Engineer: The site on this DUF2442 domain-containing protein sets greasy strand side chains beside loops carrying acidic groups and backbone carbonyls. How does a nanobody cover the first while satisfying the second?

The target sequence is MDRAPILVHRISPTGGRRVVIRIGGVDTVLGVAYSDRDLIEFLRRIDLPDPDDMVLGDSAAIAWQGGRPHAYEDSEEPPP

The starting nanobody, numbered sequentially, is EVQLVESGGGLVQAGGSLRLSCVASGITLGNGLNAWYRQPPGNERDWVATIFGSLPLYADSVKGRFTVSRDNAKNTLYLQMNSLEPEDTATYYCWDFDNEIWGQGTLVTVSS

Co-folded model of the target and the binder:
Amino acid sequence: MDRAPILVHRISPTGGRRVVIRIGGVDTVLGVAYSDRDLIEFLRRIDLPDPDDMVLGDSAAIAWQGGRPHAYEDSEEPPP
Amino acid sequence: EVQLVESGGGLVQAGGSLRLSCVASGITLGNGLNAWYRQPPGNERDWVATIFGSLPLYADSVKGRFTVSRDNAKNTLYLQMNSLEPEDTATYYCWDFDNEIWGQGTLVTVSS
Repeated sequence: MDRAPILVHRISPTGGRRVVIRIGGVDTVLGVAYSDRDLIEFLRRIDLPDPDDMVLGDSAAIAWQGGRPHAYEDSEEPPP
Repeated sequence: EVQLVESGGGLVQAGGSLRLSCVASGITLGNGLNAWYRQPPGNERDWVATIFGSLPLYADSVKGRFTVSRDNAKNTLYLQMNSLEPEDTATYYCWDFDNEIWGQGTLVTVSS
């Protein structure tokens, strides 16, 4: 029933995207990611399995809430 | 054949402690998302605690009193409940996100 537990918010006006774990209606902010590398590091710090593969392989556990996946600025090209 | 089985519930006096266990079979919990929920008598099922990877998260009502953990060697999720209050009386359920399955529940009754 519930959606992906890892939410990557829309790109903020100052750039970057807030990364949130939402469970049971409770949000836990992991940080602001300015790149896929930052996002991967947030997930690695909580010991998720294969965080590189989750992010780069577009795991269903991650929901990108606005902007294109892997973009961290409105004019940014997707990372390679 | 996939199932979660809770145990460790029972009757305890206020201020007491219990440790709940949830043994998984047919799946491996690993570093996935697992949670404890509880349903007080006559009420809706409420979230209690989650472990996601190594990140524990708690409902405000149990913070500082409950600790969620997981033992991968035993494929078991735990909930250590300390400083129990009568308001903690409920049937406690284990949940696995990846497989979307619930356990059958274990009843905890906290008497004053």

Analyst: All the structures and binding effects here are computed, not measured. Initially, binder L33, W47, T50, F52, L55 and L57 cover a hydrophobic patch around target P5, I21 and I23, while binder N31 and S54 hydrogen-bond to the loop edge at target D47.

Engineer: Which way does affinity move with S54G, in CDR2?

Analyst: Downward, in the prediction. Serine hydrogen-bonds to the backbone of target I46 and to D47. The glycine variant has no reliable pose, plausibly because it lacks the hydroxyl and loosens the loop.

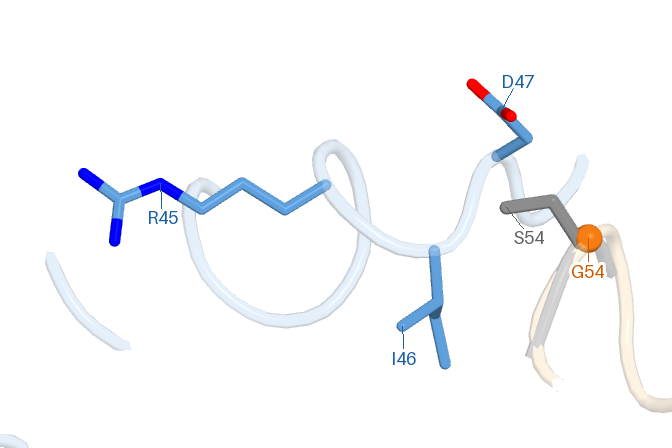
S54G overlaid on the earlier pose near target I46 and D47, with the old side chain gray, the new residue orange and the target blue. In every panel, a dashed line is a polar contact in that particular model; a bond that most other predictions lack is treated as absent in the text.

Engineer: Which binds more tightly, S54T or the baseline?

Analyst: Neither; they are predicted to be about equivalent. Threonine keeps a hydroxyl and the bonds to target I46. Its bond to D47 goes, but binder N31 gains one there, perhaps compensating. Serine stays.

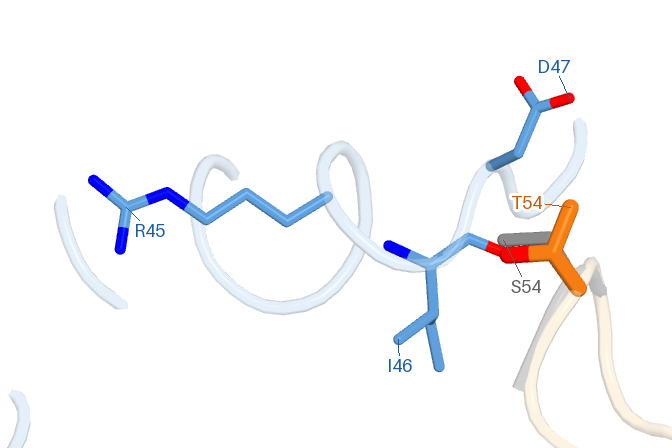
S54T beside target R45, I46 and D47.

Engineer: Is L33I+G53S an improvement?

Analyst: No, a predicted step backward. In CDR1, L33 rests on target P5 and I23, while CDR2's G53 grazes I46, D47 and L48. No dependable pose emerges, and either mutation could be responsible.

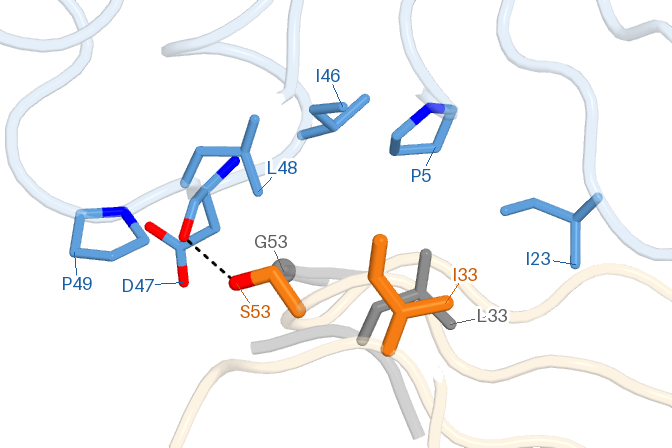
L33I+G53S near target P5, I23 and I46 through P49.

Engineer: Is L55I, in CDR2, a help or a hindrance?

Analyst: A hindrance, as modelled. Leucine lies against target I21 and I46, whereas the variant's placement is uncertain. Isoleucine is equally greasy, so its earlier branch point may be the trouble.

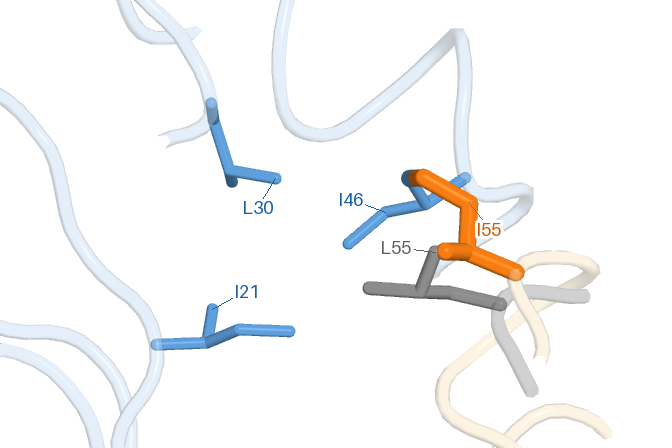
L55I among target I21, L30 and I46.

Engineer: What does F97Y, in CDR3, do to binding?

Analyst: Predicted binding becomes much stronger. Phenylalanine only brushes target P5, while tyrosine packs against it, a pairing that suits aromatic rings and proline. No new hydrogen bond appears to explain so large a gain. F97Y enters the baseline.

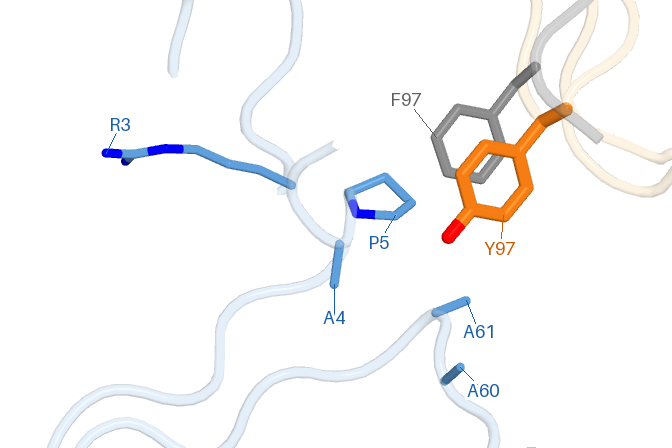
F97Y near target R3, P5 and A60.

Engineer: Where does affinity go with L57I, in CDR2?

Analyst: Upward, by the computation. In this baseline, leucine contacts target I23. Isoleucine adds V26, and binder L55 gains target T28, suggesting a snugger fit across the strands. L57I is carried forward.

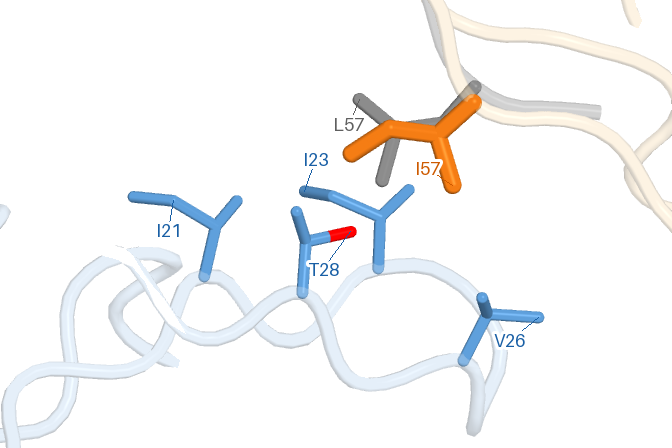
L57I against target I21, I23, V26 and T28.

Engineer: Between L55V and the baseline, which holds tighter?

Analyst: The baseline, by a wide predicted margin. Leucine now spans target I21, T28 and I46, and valine yields no trustworthy pose. Like isoleucine, it branches next to the backbone, and it is shorter too.

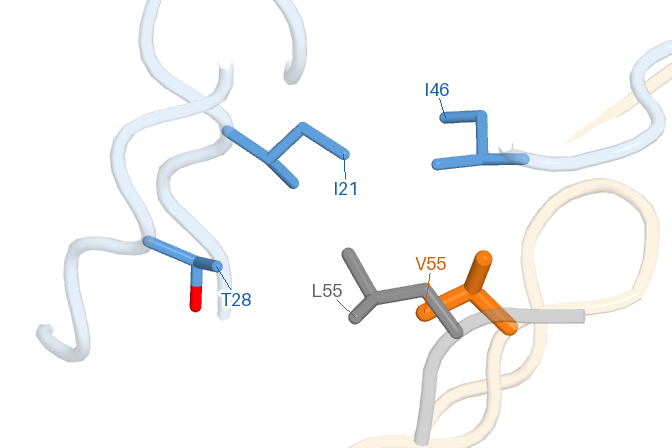
L55V near target I21, T28 and I46.

Engineer: Does T50L, in CDR2, improve on the baseline?

Analyst: No, it is a large predicted setback. Threonine sits against target I23, and the leucine variant cannot be placed with confidence. There may be too little room for it.

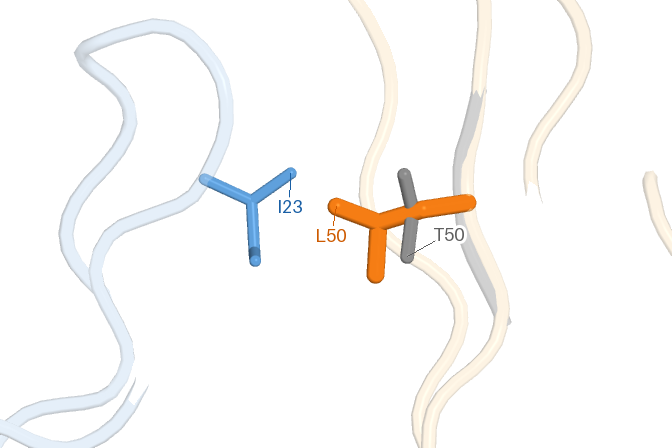
T50L superimposed on the earlier pose beside target I23.

Engineer: What is the verdict on G53F?

Analyst: A serious hindrance, in the prediction. Where glycine hardly touches, phenylalanine packs on target D47, L48 and P49, and neighboring binder residues pick up contacts. But binder N31 loses its bond to the D47 backbone, L33 leaves target P5, and W47 leaves target I23. The ring seems to shift the whole fit.

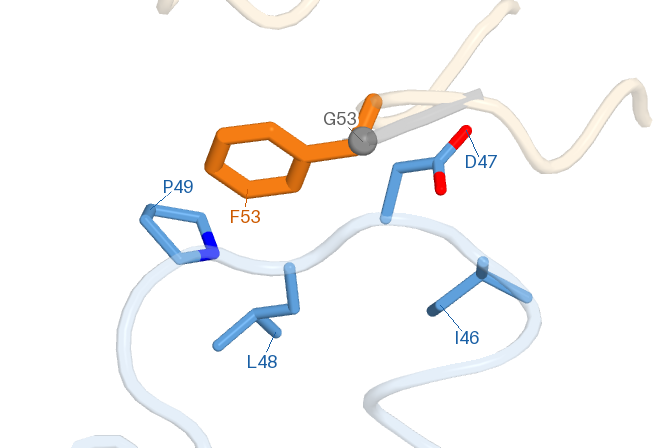
G53F against target I46 through P49.

Engineer: What follows from G53S+S54R?

Analyst: Much weaker predicted binding, with no settled pose. Arginine might seem suited to target D47, but it replaces the small hydroxyl bonding there and to I46. Position 53 also grows, so the blame cannot be assigned.

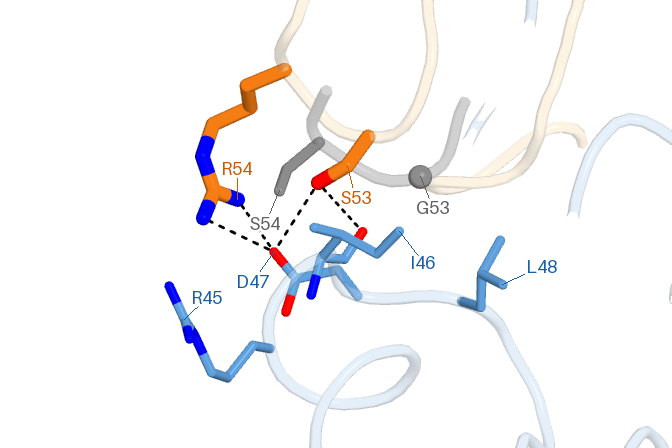
G53S+S54R beside target R45 through L48.

Engineer: Which direction does I57N+Y97F take affinity?

Analyst: Sharply downward, as computed, leaving the pose uncertain. A polar amide replaces the isoleucine covering target I23 and V26, and the ring on P5 reverts to the less favored phenylalanine. Both could contribute.

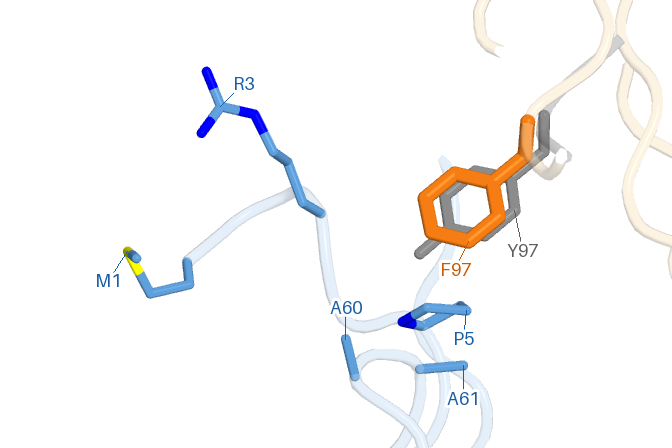
Y97F near target M1, R3 and P5.

Engineer: How does N31Y+G53Q compare with the baseline?

Analyst: The baseline is predicted to bind far more tightly. In CDR1, N31 packs on target D47 and bonds to its backbone. Both replacements add bulk by that loop and may crowd it, though without a credible pose this is conjecture.

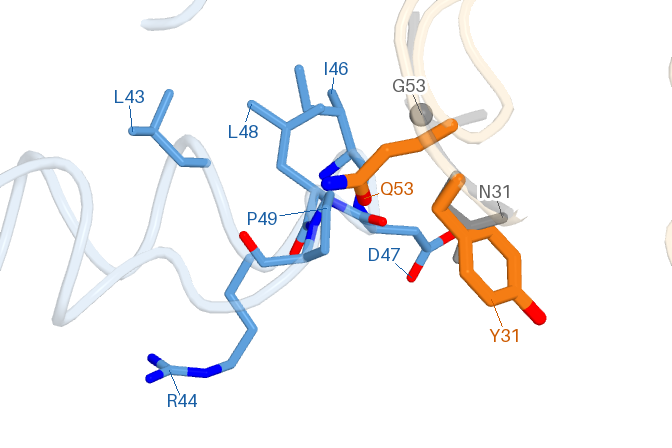
N31Y+G53Q laid over the earlier pose near target I46 through P49.

Engineer: Is F52Y+Y97Q a step forward?

Analyst: No, a long step back in the model. CDR2's F52 reaches target P5, I6, I21 and L48, whereas tyrosine trades I6 and I21 for I23. Glutamine at 97 leaves P5 and merely grazes R3, and binder L33 loses P5 too. Both mutations add polarity to hydrophobic contacts, but their effects are not separated.

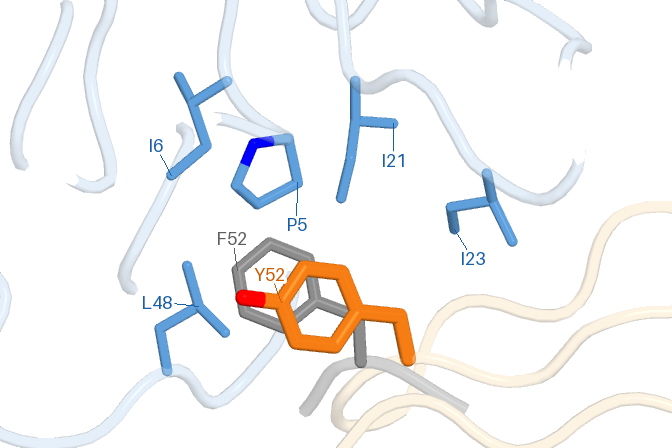
F52Y among target P5, I6, I21, I23 and L48.

Engineer: Does N31G+L55N help or hinder?

Analyst: It hinders predicted binding greatly, and no firm pose results. Glycine removes the amide that bonds to target D47, while asparagine brings a polar group to I21, T28 and I46. Either might be costly.

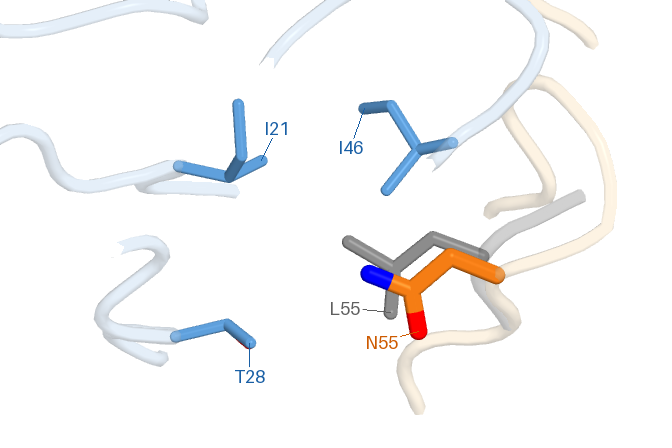
L55N placed on the earlier pose near target I21, T28 and I46.

Engineer: What is the consequence of F52L+S54N?

Analyst: Binding is expected to weaken greatly. Leucine keeps target I21 and L48 but misses P5 and I6. Asparagine still packs at the loop and keeps the backbone-to-backbone bond with I46, but lacks serine's other hydrogen bonds. The losses may add up.

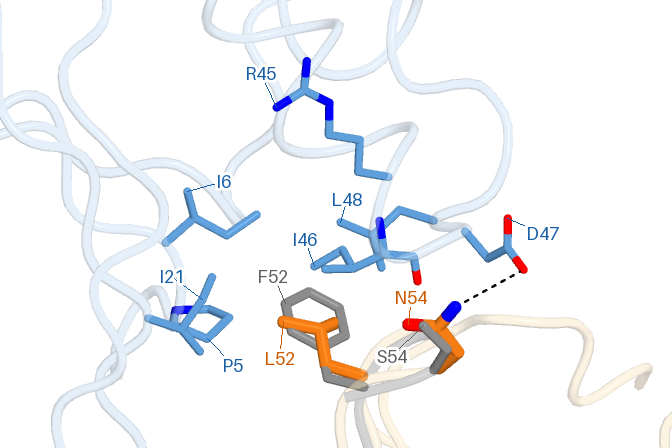
F52L+S54N near target P5, I6, I21 and I46 through L48.

Engineer: Does affinity rise or fall with N31D+S54T?

Analyst: It falls steeply in the prediction, with no convincing pose. S54T alone is tolerated on the starting design, so suspicion falls on N31D, though it is not isolated. Aspartate cannot donate asparagine's hydrogen bond and may repel target D47.

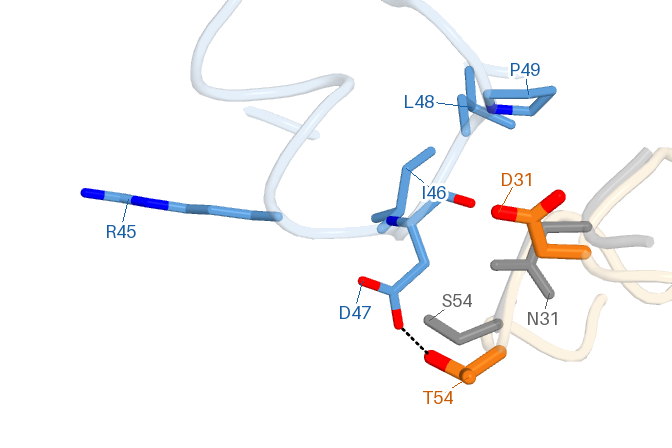
N31D+S54T beside target R45 through P49.

Engineer: Which is tighter, G30R+E100R or the baseline?

Analyst: The variant, according to the prediction. In CDR1, G30 has no lasting target contact, while arginine forms a salt bridge with target D50. Position 100, in CDR3, only skims target M1 before and after. The bridge is an appealing explanation, but both mutations make the binder more positive toward an acidic target. Both join the baseline.

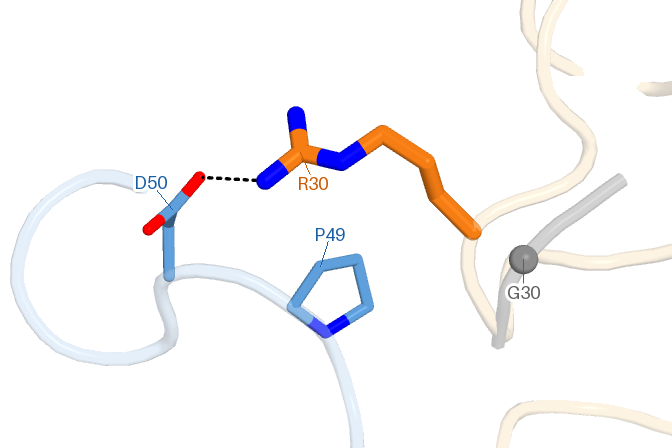
G30R near target P49 and D50.

Engineer: Is F52A any better than this baseline?

Analyst: No, it is predicted to be far worse. The ring's packing on target P5, I6, I21 and L48 dwindles to glancing contacts with I21, I46 and L48, and binder L55 loses I21. Alanine probably leaves a hollow at the center of the interface.

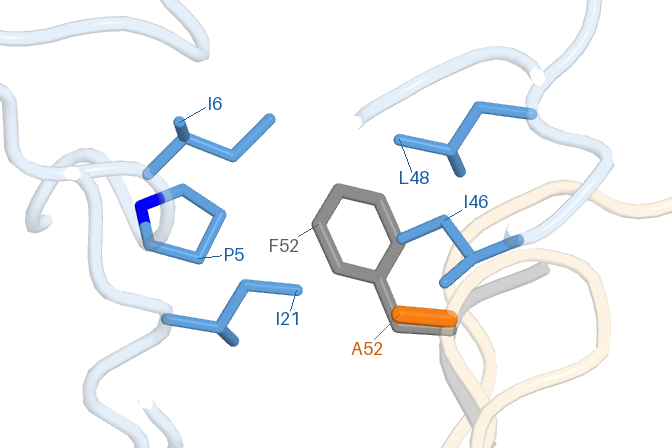
F52A facing target P5, I6, I21, I46 and L48.

Engineer: Help, hindrance or neither for W95V, in CDR3?

Analyst: A predicted hindrance. Tryptophan packs on target M1, while valine makes no consistent contact. Binder F52 gains target I23, but L33 loses P5, so the large ring may also support its neighbors.

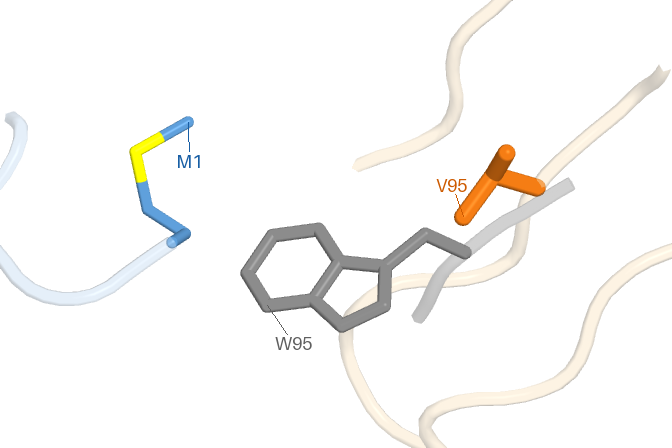
W95V near target M1.

Engineer: Which design comes out best overall?

Analyst: G30R+L57I+F97Y+E100R, which has a confidently modelled interface and is predicted to bind far better than the start.

Its sequence is EVQLVESGGGLVQAGGSLRLSCVASGITLRNGLNAWYRQPPGNERDWVATIFGSLPIYADSVKGRFTVSRDNAKNTLYLQMNSLEPEDTATYYCWDYDNRIWGQGTLVTVSS

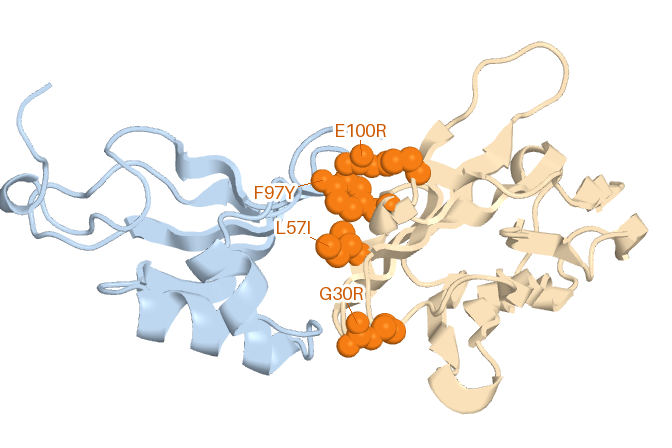
The final complex, with the target pale blue, the binder pale orange and the side chains that differ from the start as orange spheres.

Engineer: So what does this target want from a binder?

Analyst: The predictions favor hydrophobic side chains of particular shapes. Binder F52 fills the center among target P5, I6, I21 and L48, with L55 and I57 along the strands, and framework W47 and compact T50 on target I23. Binder Y97 and L33 cover target P5, and W95 covers M1.

At the acidic edge, they favor small hydrogen-bond donors: binder N31, and serine or threonine at 54, with glycine kept at 53. Arginines at 30 and 100 are favored as a pair, the first reaching target D50.

They argue against shrinking the rings at 52 or 95, early branching at 55, bulk at 50 or 53, and losing the hydroxyl at 54. Polar replacements in the hydrophobic patch and an acid at 31 also look unfavorable, although that evidence comes only from paired mutations.